The target is a DUF551 domain-containing protein from Coprococcus, and the sequence used here may be a single domain of it.

Target sequence: MKSSDTGNSAELIEMLRQDAVEKYKEEHGWIPTADRLPNQREFIESYVRSAYAAEFLATIEGADKATTLYYSQTGVWFDEQGEPYKVVAWMPLPERYKG

The site has two parts. A largely helical stretch runs from target Gln40 to Tyr52, and a region of strands and loops runs from Tyr70 to Pro84. The starting design is a 94-residue minibinder that meets them with three helices.

Starting sequence: MSARERKEARRFRLLKKMKKNPEIREAYEAIMDRLEEKAAEEGDVAAFFALLSAVNEEIDDALEEAFAEDGDEITEEQRAKVIERFRRIAEKIQ

Predicted starting complex, target first:
């Protein structure tokens, strides 16, 4: 931990921001695309044969509600009609109900 | 729309055309069955991801050769060629 007044304050603020991001992820599961995109394991685990792509919950920029979208191996988010979208956050689909 | 986005949209439309052809769809599903079996044996995620990418590109190439941009129809010769090419892909995964 750095001891300079300015460096200490900036490092503390960034550490608190990162801690809040981790708590949000733990509570809700949403991952901002600015933080990271799906990795190869997540892609393979969520792969949908009929779409040639992974499927995730996604928040489209400017949309009121979350939806599901396909995510291509080349990093494109698209819907069931093949239209691309800008996604600001995503998460894996929950497990199906096992009742 | 970016060039990547246009490519993915065309790919998805080709998949829809493929699904309308039962024999091609069956050959496609056989590829996916082999990939799923390979994934169950997977110990190297990066190697499997590269395999999936290569397989998808070969599928794309076969479909792009067979389907006209504007139509859903292909000739029987083109259909047989796609089916044979898909079967070869499935065999190479094993």
């Amino acid at each position: 931990m750095k001891s300079s007044d300015t460096g200490n304050s900036a490092e503390l603020i960034e550490m608190l921001r990162q801690d809040a991001v981790e708590k949000y992820k733990e509570e809700h599961g949403w991952i901002p695309t600015a933080d990271r995109l799906p990795n190869q394991r997540e892609f393979i685990e969520s792969y949908v044969r009929s779409a040639y792509a992974a499927e995730f919950l996604a928040t489209i920029e400017g949309a009121d509600k979350a939806t599901t979208l396909y995510y291509s191996q080349t990093g494109v988010w698209f819907d069931e009609q093949g239209e691309p979208y800008k996604v600001v956050a995503w998460m894996p689909l929950p497990e199906r109900y096992k009742g | 729309m970016s060039a990547r986005e246009r490519k993915e949209a065309r790919r998805f439309r080709l998949l829809k055309k493929m699904k309308k052809n039962p024999e091609i769809r069956e050959a496609y599903e056989a590829i996916m069955d082999r990939l799923e079996e390979k994934a169950a044996e997977e110990g190297d995620v990066a190697a499997f991801f590269a395999l999936l990418s290569a397989v998808n590109e070969e599928i794309d190439d076969a479909l792009e050769e067979a389907f006209a941009e504007d139509g859903d129809e292909i000739t029987e010769e083109q259909r047989a060629k796609v089916i044979e090419r898909f079967r070869r892909i499935a065999e190479k995964i094993q």

All structures and outcomes here are computed from models of the interface rather than measured. Each variant is compared with the parent, the best design so far, and every replacement is in the binder.

## Glu8Tyr

Binder Glu8, in helix 1, hydrogen-bonds to target Thr74 and lies against Ser72 and Val76. Following Glu8Tyr, the complex shows impaired predicted binding. The variant cannot be placed reliably, so a poor fit for the bulky ring is only a guess. The parent stays.

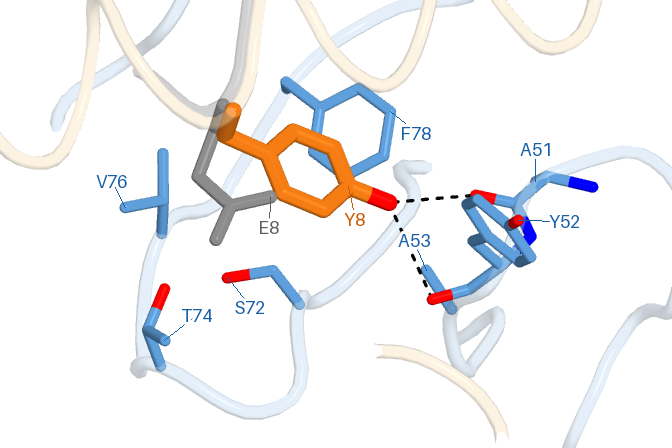
Glu8Tyr near target Ser72, Thr74 and Val76, with the old side chain gray, the new one orange and target residues blue. The close-ups each come from a single predicted structure, whose polar contacts are dashed; the text goes by what most predictions agree on, which may be fewer bonds.

## Phe49Arg + Ile59Met

In helix 3, binder Phe49 rests against target Gln40, Phe43, Ile44 and Gln73, while binder Ile59 touches target Tyr52. This variant is predicted to bind worse and is dropped. No dependable pose emerges. A charge on a partly nonpolar patch is a plausible cause, but neither replacement is tested alone.

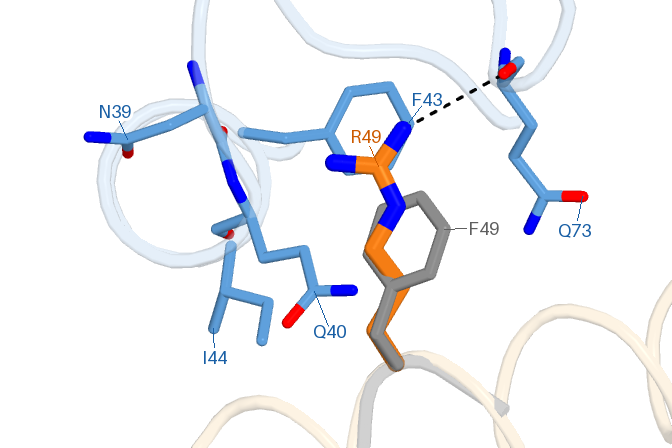
Phe49Arg beside target Gln40, Phe43, Ile44 and Gln73.

## Phe49Trp

The same binder Phe49 also makes a backbone hydrogen bond to target Gln73. With Phe49Trp, modelled binding gets better, and the variant becomes the parent. Tryptophan keeps that bond and the same neighbours, so its larger ring probably covers the patch more fully.

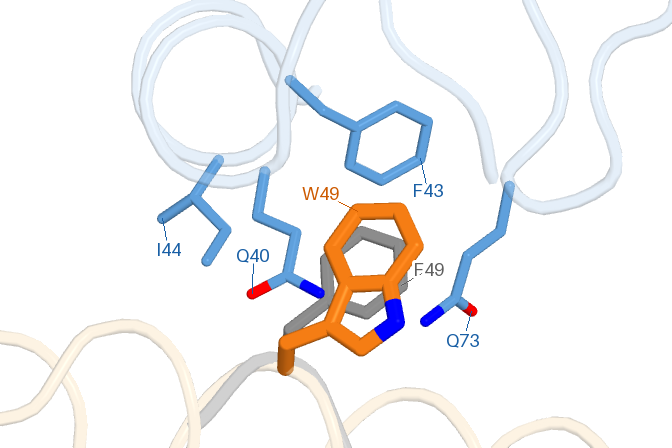
Phe49Trp among target Gln40, Phe43, Ile44 and Gln73.

## Phe12Tyr + Tyr28Phe + Phe48Leu

Binder Phe12 touches target Ala51, Tyr70, Phe78 and the Glu80 to Gly82 loop. Binder Tyr28 hydrogen-bonds to the target Arg49 backbone and touches Tyr52, while binder Phe48 meets target Ile44. In this variant, the predicted hold is stronger, and all three replacements carry forward.

Binder Tyr12 no longer reaches target Tyr70 or Gln81. Binder Phe28 loses the hydrogen bond but, like Leu48, keeps its packing partner. Elsewhere, binder Glu36 settles against target Arg49, and binder Trp49 leaves target Ile44. These contacts do not clearly explain the gain.

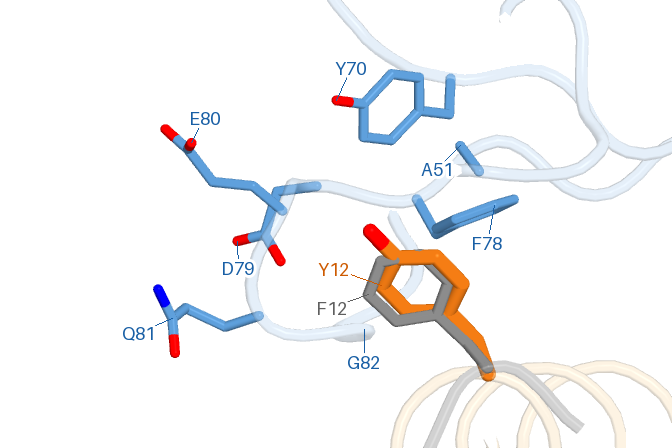
Phe12Tyr with target Ala51, Phe78, Glu80 and Gly82.

## Ala46Gln

Binder Ala46, in helix 3, only grazes target Gln40. With Ala46Gln tried, binding holds steady in the model, and the parent stays. Glutamine remains just as peripheral, apparently finding no use for its amide, while binder Glu36 stops packing against target Arg49.

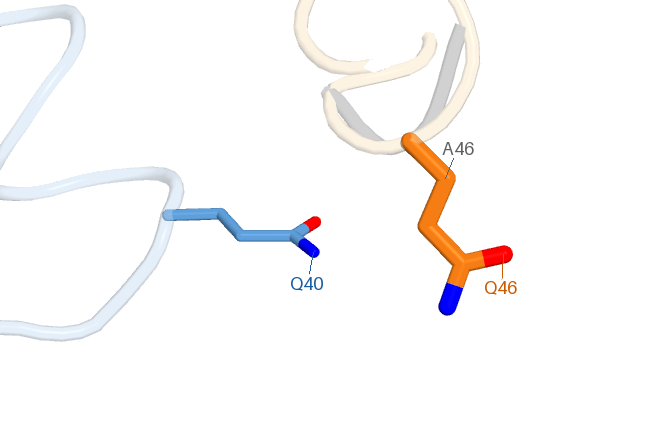
Ala46Gln beside target Gln40.

## Glu8Tyr + Tyr12Leu

Binder Glu8 hydrogen-bonds to target Thr74 and touches Val76; binder Tyr12 covers target Ala51, Phe78, Glu80 and Gly82. Following both replacements, computed binding is impaired, and neither is kept.

Binder Tyr8 trades its old contacts for hydrogen bonds to the target Ala51 and Tyr52 backbones and packing against Ser72 and Phe78. Binder Leu12 reaches only target Phe78 and Gly82. The new bonds seemingly fail to repay what is lost.

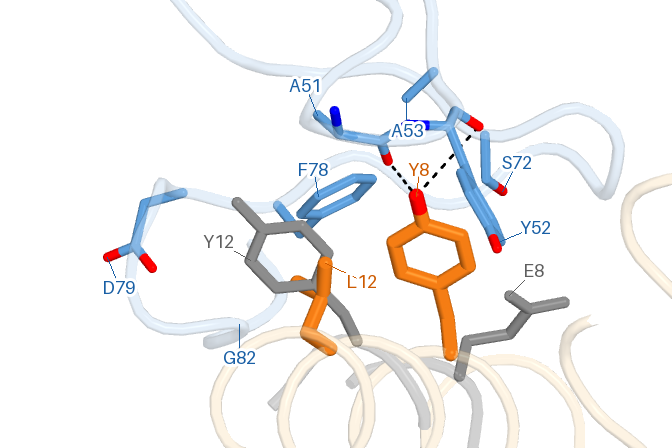
Glu8Tyr + Tyr12Leu near target Ala51, Tyr52, Ser72 and Phe78.

## Met1Leu + Asp60Gly

Binder Met1, at the chain's start, touches target Pro84, and binder Asp60, in helix 3, skims target Tyr52. For this pair the prediction is better binding, making it the parent.

Binder Leu1 reaches target Pro84 and Tyr85, and binder Ala9 now meets Pro84 too. Binder Arg4, Glu5 and Tyr12 lose links to the target's Thr74 backbone, Pro84 and Gly82, respectively. Better nonpolar packing near the proline may help, though the glycine's share is unknown.

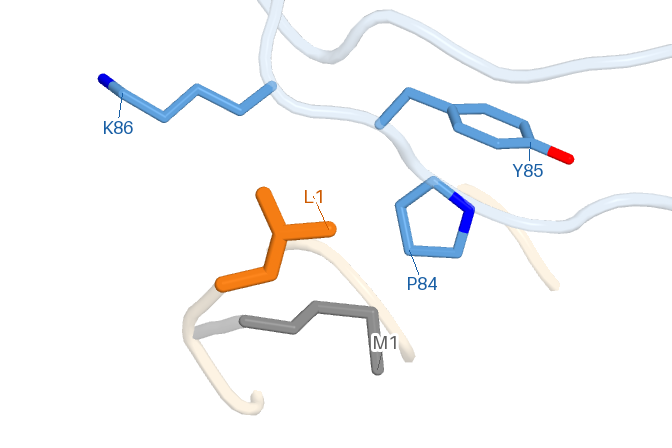
Met1Leu beside target Pro84, Tyr85 and Lys86.

## Met32Phe + Leu63Glu

Binder Met32, in helix 2, lies along target Arg49, while binder Leu63, in helix 3, scarcely reaches target Tyr52. When it comes to this pair, predicted binding gets far worse, and the parent stays. No reliable pose shows why. A rigid ring might crowd the arginine, or the new charge might unsettle the binder's own packing.

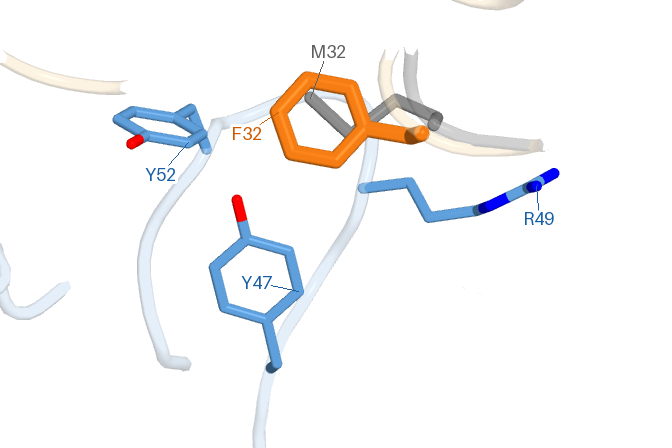
Met32Phe near target Tyr47, Arg49 and Tyr52.

## Glu5Gln + Ala9Leu

In helix 1, binder Glu5 touches target Val76, and binder Ala9 touches target Phe78 and Pro84. In this variant, the modelled hold is stronger, and it becomes the parent.

Binder Gln5 adds a hydrogen bond to the target Thr74 backbone, as does binder Glu8, and binder Arg4 packs against that threonine. Binder Leu9 and Leu1 both gain target Val76, although Leu1 leaves target Tyr85 and Glu8 leaves Val76. An amide can donate a bond that a carboxylate cannot, and leucine fills more space than alanine, so either replacement could contribute.

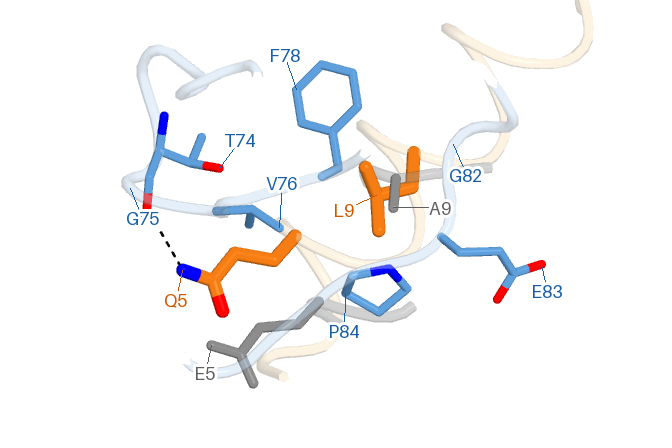
Glu5Gln + Ala9Leu with target Thr74, Val76, Phe78 and Pro84.

## Glu29Ser + Leu35Phe

In helix 2, binder Glu29 makes a salt bridge and a backbone hydrogen bond with target Arg49, and binder Leu35 touches target Tyr52. With both replacements, binding drops sharply, per the model, and neither is kept. The pose is uncertain. Serine cannot form the salt bridge, but crowding by phenylalanine could also be responsible.

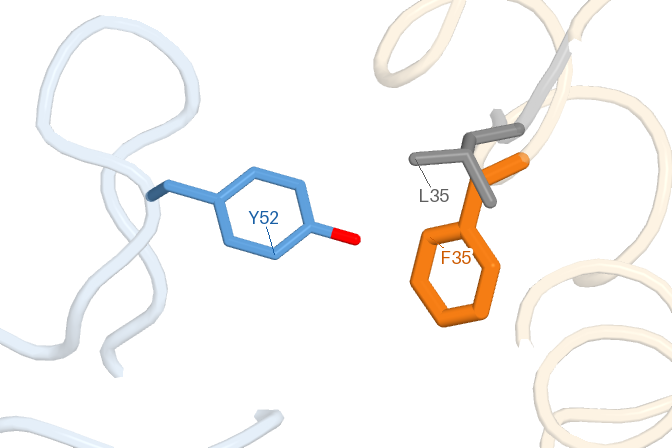
Leu35Phe, laid onto the parent's pose, beside target Tyr52.

## Arg11His

Binder Arg11, in helix 1, has no lasting contact with the target. Following Arg11His, predicted binding is essentially unchanged, and the parent stays. Histidine finds no partner either, and binder Glu8 loses its bond to the target Thr74 backbone at no evident cost.

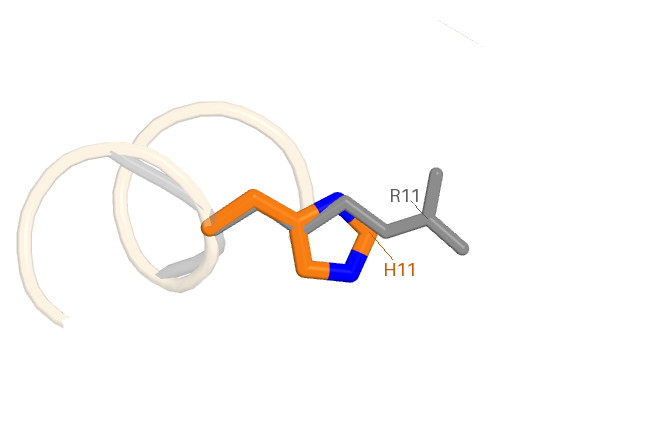
Arg11His, with no target residue close enough to draw.

## Lys20Arg

Binder Lys20, further along helix 1, also lacks a regular partner on the target. The Lys20Arg variant is expected to bind about the same and is not kept. Arginine preserves the charge and stays uninvolved, which likely explains the result.

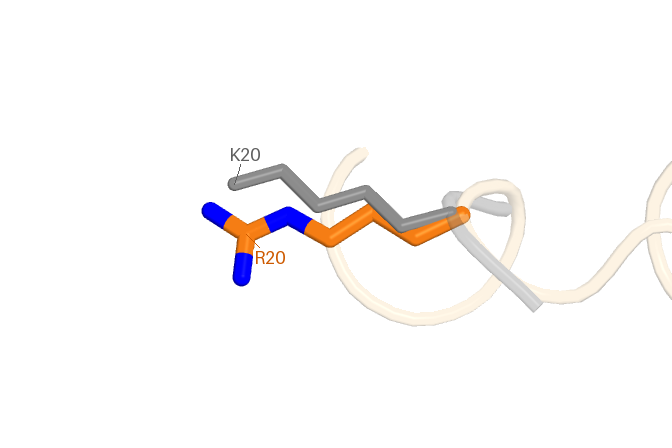
Lys20Arg, with no target residue within drawing range.

## Ala39Ile + Leu52Ile

Binder Ala39, in helix 2, makes no consistent target contact. Binder Leu52, in helix 3, touches target Tyr47 and Tyr52, with a backbone hydrogen bond to the latter. With this pair, computed binding stays about where it was, and the parent remains.

Binder Ile52 keeps target Tyr47 but exchanges Tyr52 for Gln73, and binder Ile39 brushes target Ile44 and Tyr47. Binder Leu35 gains target Tyr47, while binder Glu8 loses its bond to the target Thr74 backbone. Gains and losses may cancel.

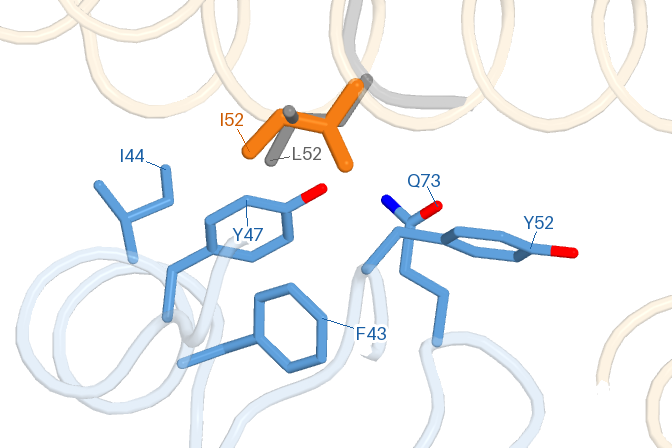
Leu52Ile among target Tyr47, Tyr52 and Gln73.

## Glu8Asp + Leu52Tyr

Binder Glu8 hydrogen-bonds to target Ser72 and to both the side chain and backbone of Thr74; binder Leu52 sits against target Tyr47 and Tyr52. In this variant, the predicted hold is weaker, so the parent stays.

Binder Asp8, probably too short, retains only the side-chain bond and packing with target Thr74. The binder's new tyrosine keeps target Tyr47 and the backbone bond but stops packing against target Tyr52. Either loss could matter.

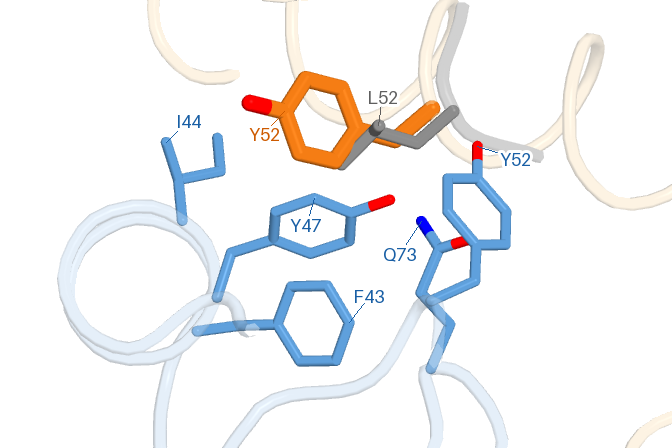
Binder Leu52Tyr among target Phe43, Tyr47 and Tyr52.

## Arg13Ala

Binder Arg13, in helix 1, lies against target Gly82 and hydrogen-bonds to its backbone. With Arg13Ala tried, modelled binding drops, and arginine stays. Alanine loses both contacts, and binder Tyr12 shifts from target Ala51 and Glu80 to Tyr52 and Ala53. The arginine may therefore both grip the loop and help position its neighbour.

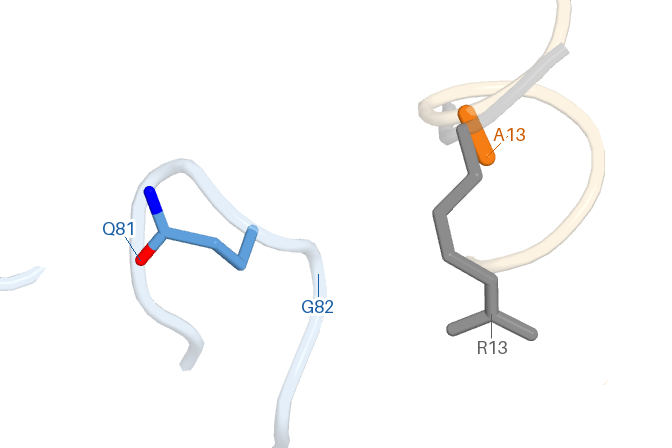
Arg13Ala beside target Gln81 and Gly82.

## Gln5Leu

Binder Gln5 hydrogen-bonds to the target Thr74 backbone and touches Val76. Following Gln5Leu, predicted binding is severely impaired, and the parent stays. Leucine's side chain cannot make the bond and only grazes target Val76. Binder Leu1 also loses that valine, binder Arg4 loses target Thr74, and binder Glu8 loses its bond to that backbone. The amide appears to seat this whole end of helix 1.

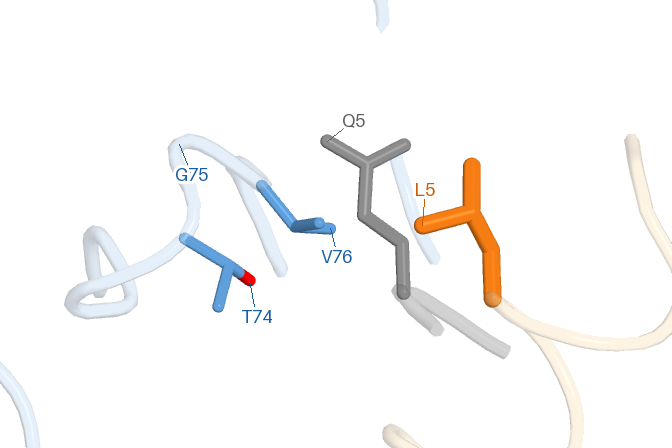
Gln5Leu near target Thr74, Gly75 and Val76.

## Leu35Tyr + Asn56Leu

Binder Leu35 and Asn56 both touch target Tyr52, and Asn56 adds a backbone hydrogen bond. This variant is predicted to bind about the same and is set aside. Binder Tyr35 merely brushes target Ile44, and binder Leu56 keeps the packing without the bond. Binder Tyr12 gains contact with target Tyr52, perhaps compensating.

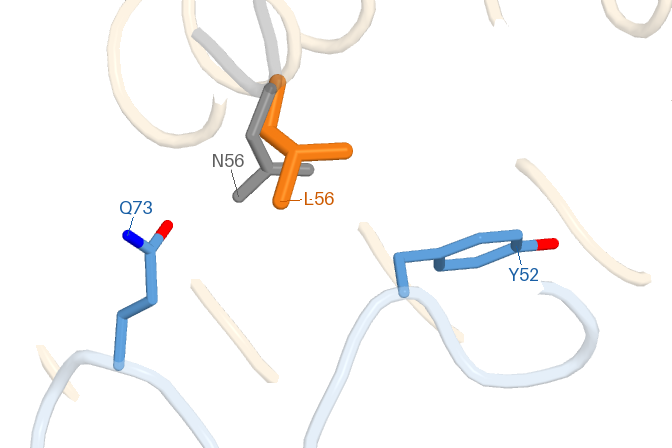
Asn56Leu beside target Tyr52 and Gln73.

## Tyr12Leu + Arg13Gln

Binder Tyr12 covers target Ala51, Phe78, Glu80 and Gly82 and hydrogen-bonds to the Glu80 backbone, while binder Arg13 holds target Gly82. When both are replaced, computed binding gets far worse, and the parent stays.

Binder Leu12 touches only target Tyr52 and Phe78, binder Gln13 hardly reaches target Gln81 and Gly82, and binder Glu36 stops packing against target Arg49. Releasing the loop's backbone at both positions probably explains the size of the loss.

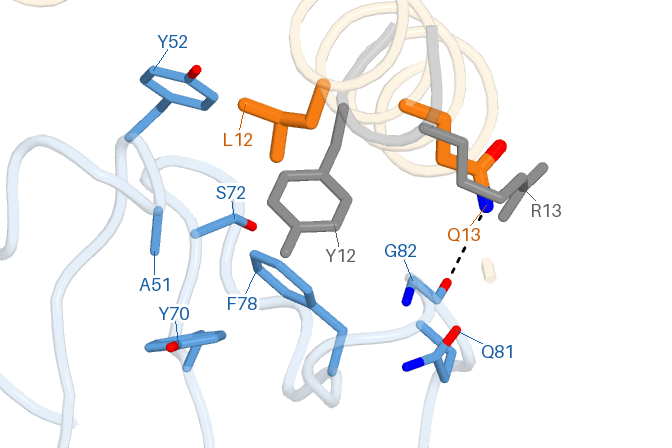
Tyr12Leu + Arg13Gln near target Tyr52, Phe78, Gln81 and Gly82.

## What the target wants

The best design is the Glu5Gln + Ala9Leu variant, which inherits Met1Leu + Phe12Tyr + Tyr28Phe + Phe48Leu + Phe49Trp + Asp60Gly. It is predicted to bind far better than the start, with a confidently modelled interface.

Final sequence: LSARQRKELRRYRLLKKMKKNPEIREAFEAIMDRLEEKAAEEGDVAALWALLSAVNEEIGDALEEAFAEDGDEITEEQRAKVIERFRRIAEKIQ

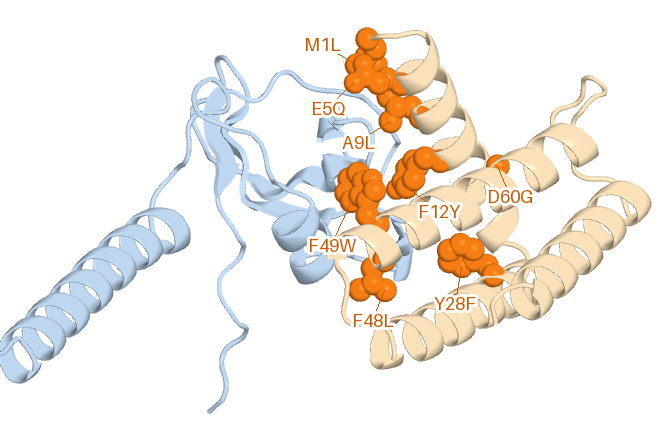
The final complex, with the target pale blue, the binder pale orange and side chains that differ from the start as orange spheres.

On binder helix 1, the predictions favor side chains that hydrogen-bond to the target's backbone: Gln5 and Glu8 at target Thr74, Tyr12 at target Glu80, and Arg13 at target Gly82. Leucines at binder positions 1 and 9 cover the nonpolar surface around target Val76 and Pro84, though neither is tested alone.

On helix 2, the favored design surrounds target Arg49 with acidic binder Glu29, Asp33 and Glu36 and a flexible Met32. On helix 3, a large aromatic suits binder position 49, with tryptophan preferred to phenylalanine, and an aliphatic residue at binder position 52 fits against target Tyr47.

The predictions argue against leucine at binder position 5, tyrosine at 8 and alanine at 13. Paired replacements also cast suspicion on shortening Glu8, removing the ring at 12 or the acid at 29, phenylalanine at 32 or 35, tyrosine at 52, and charge at 49 or 63. The replacements tried at peripheral binder positions 11, 20 and 46 make little predicted difference.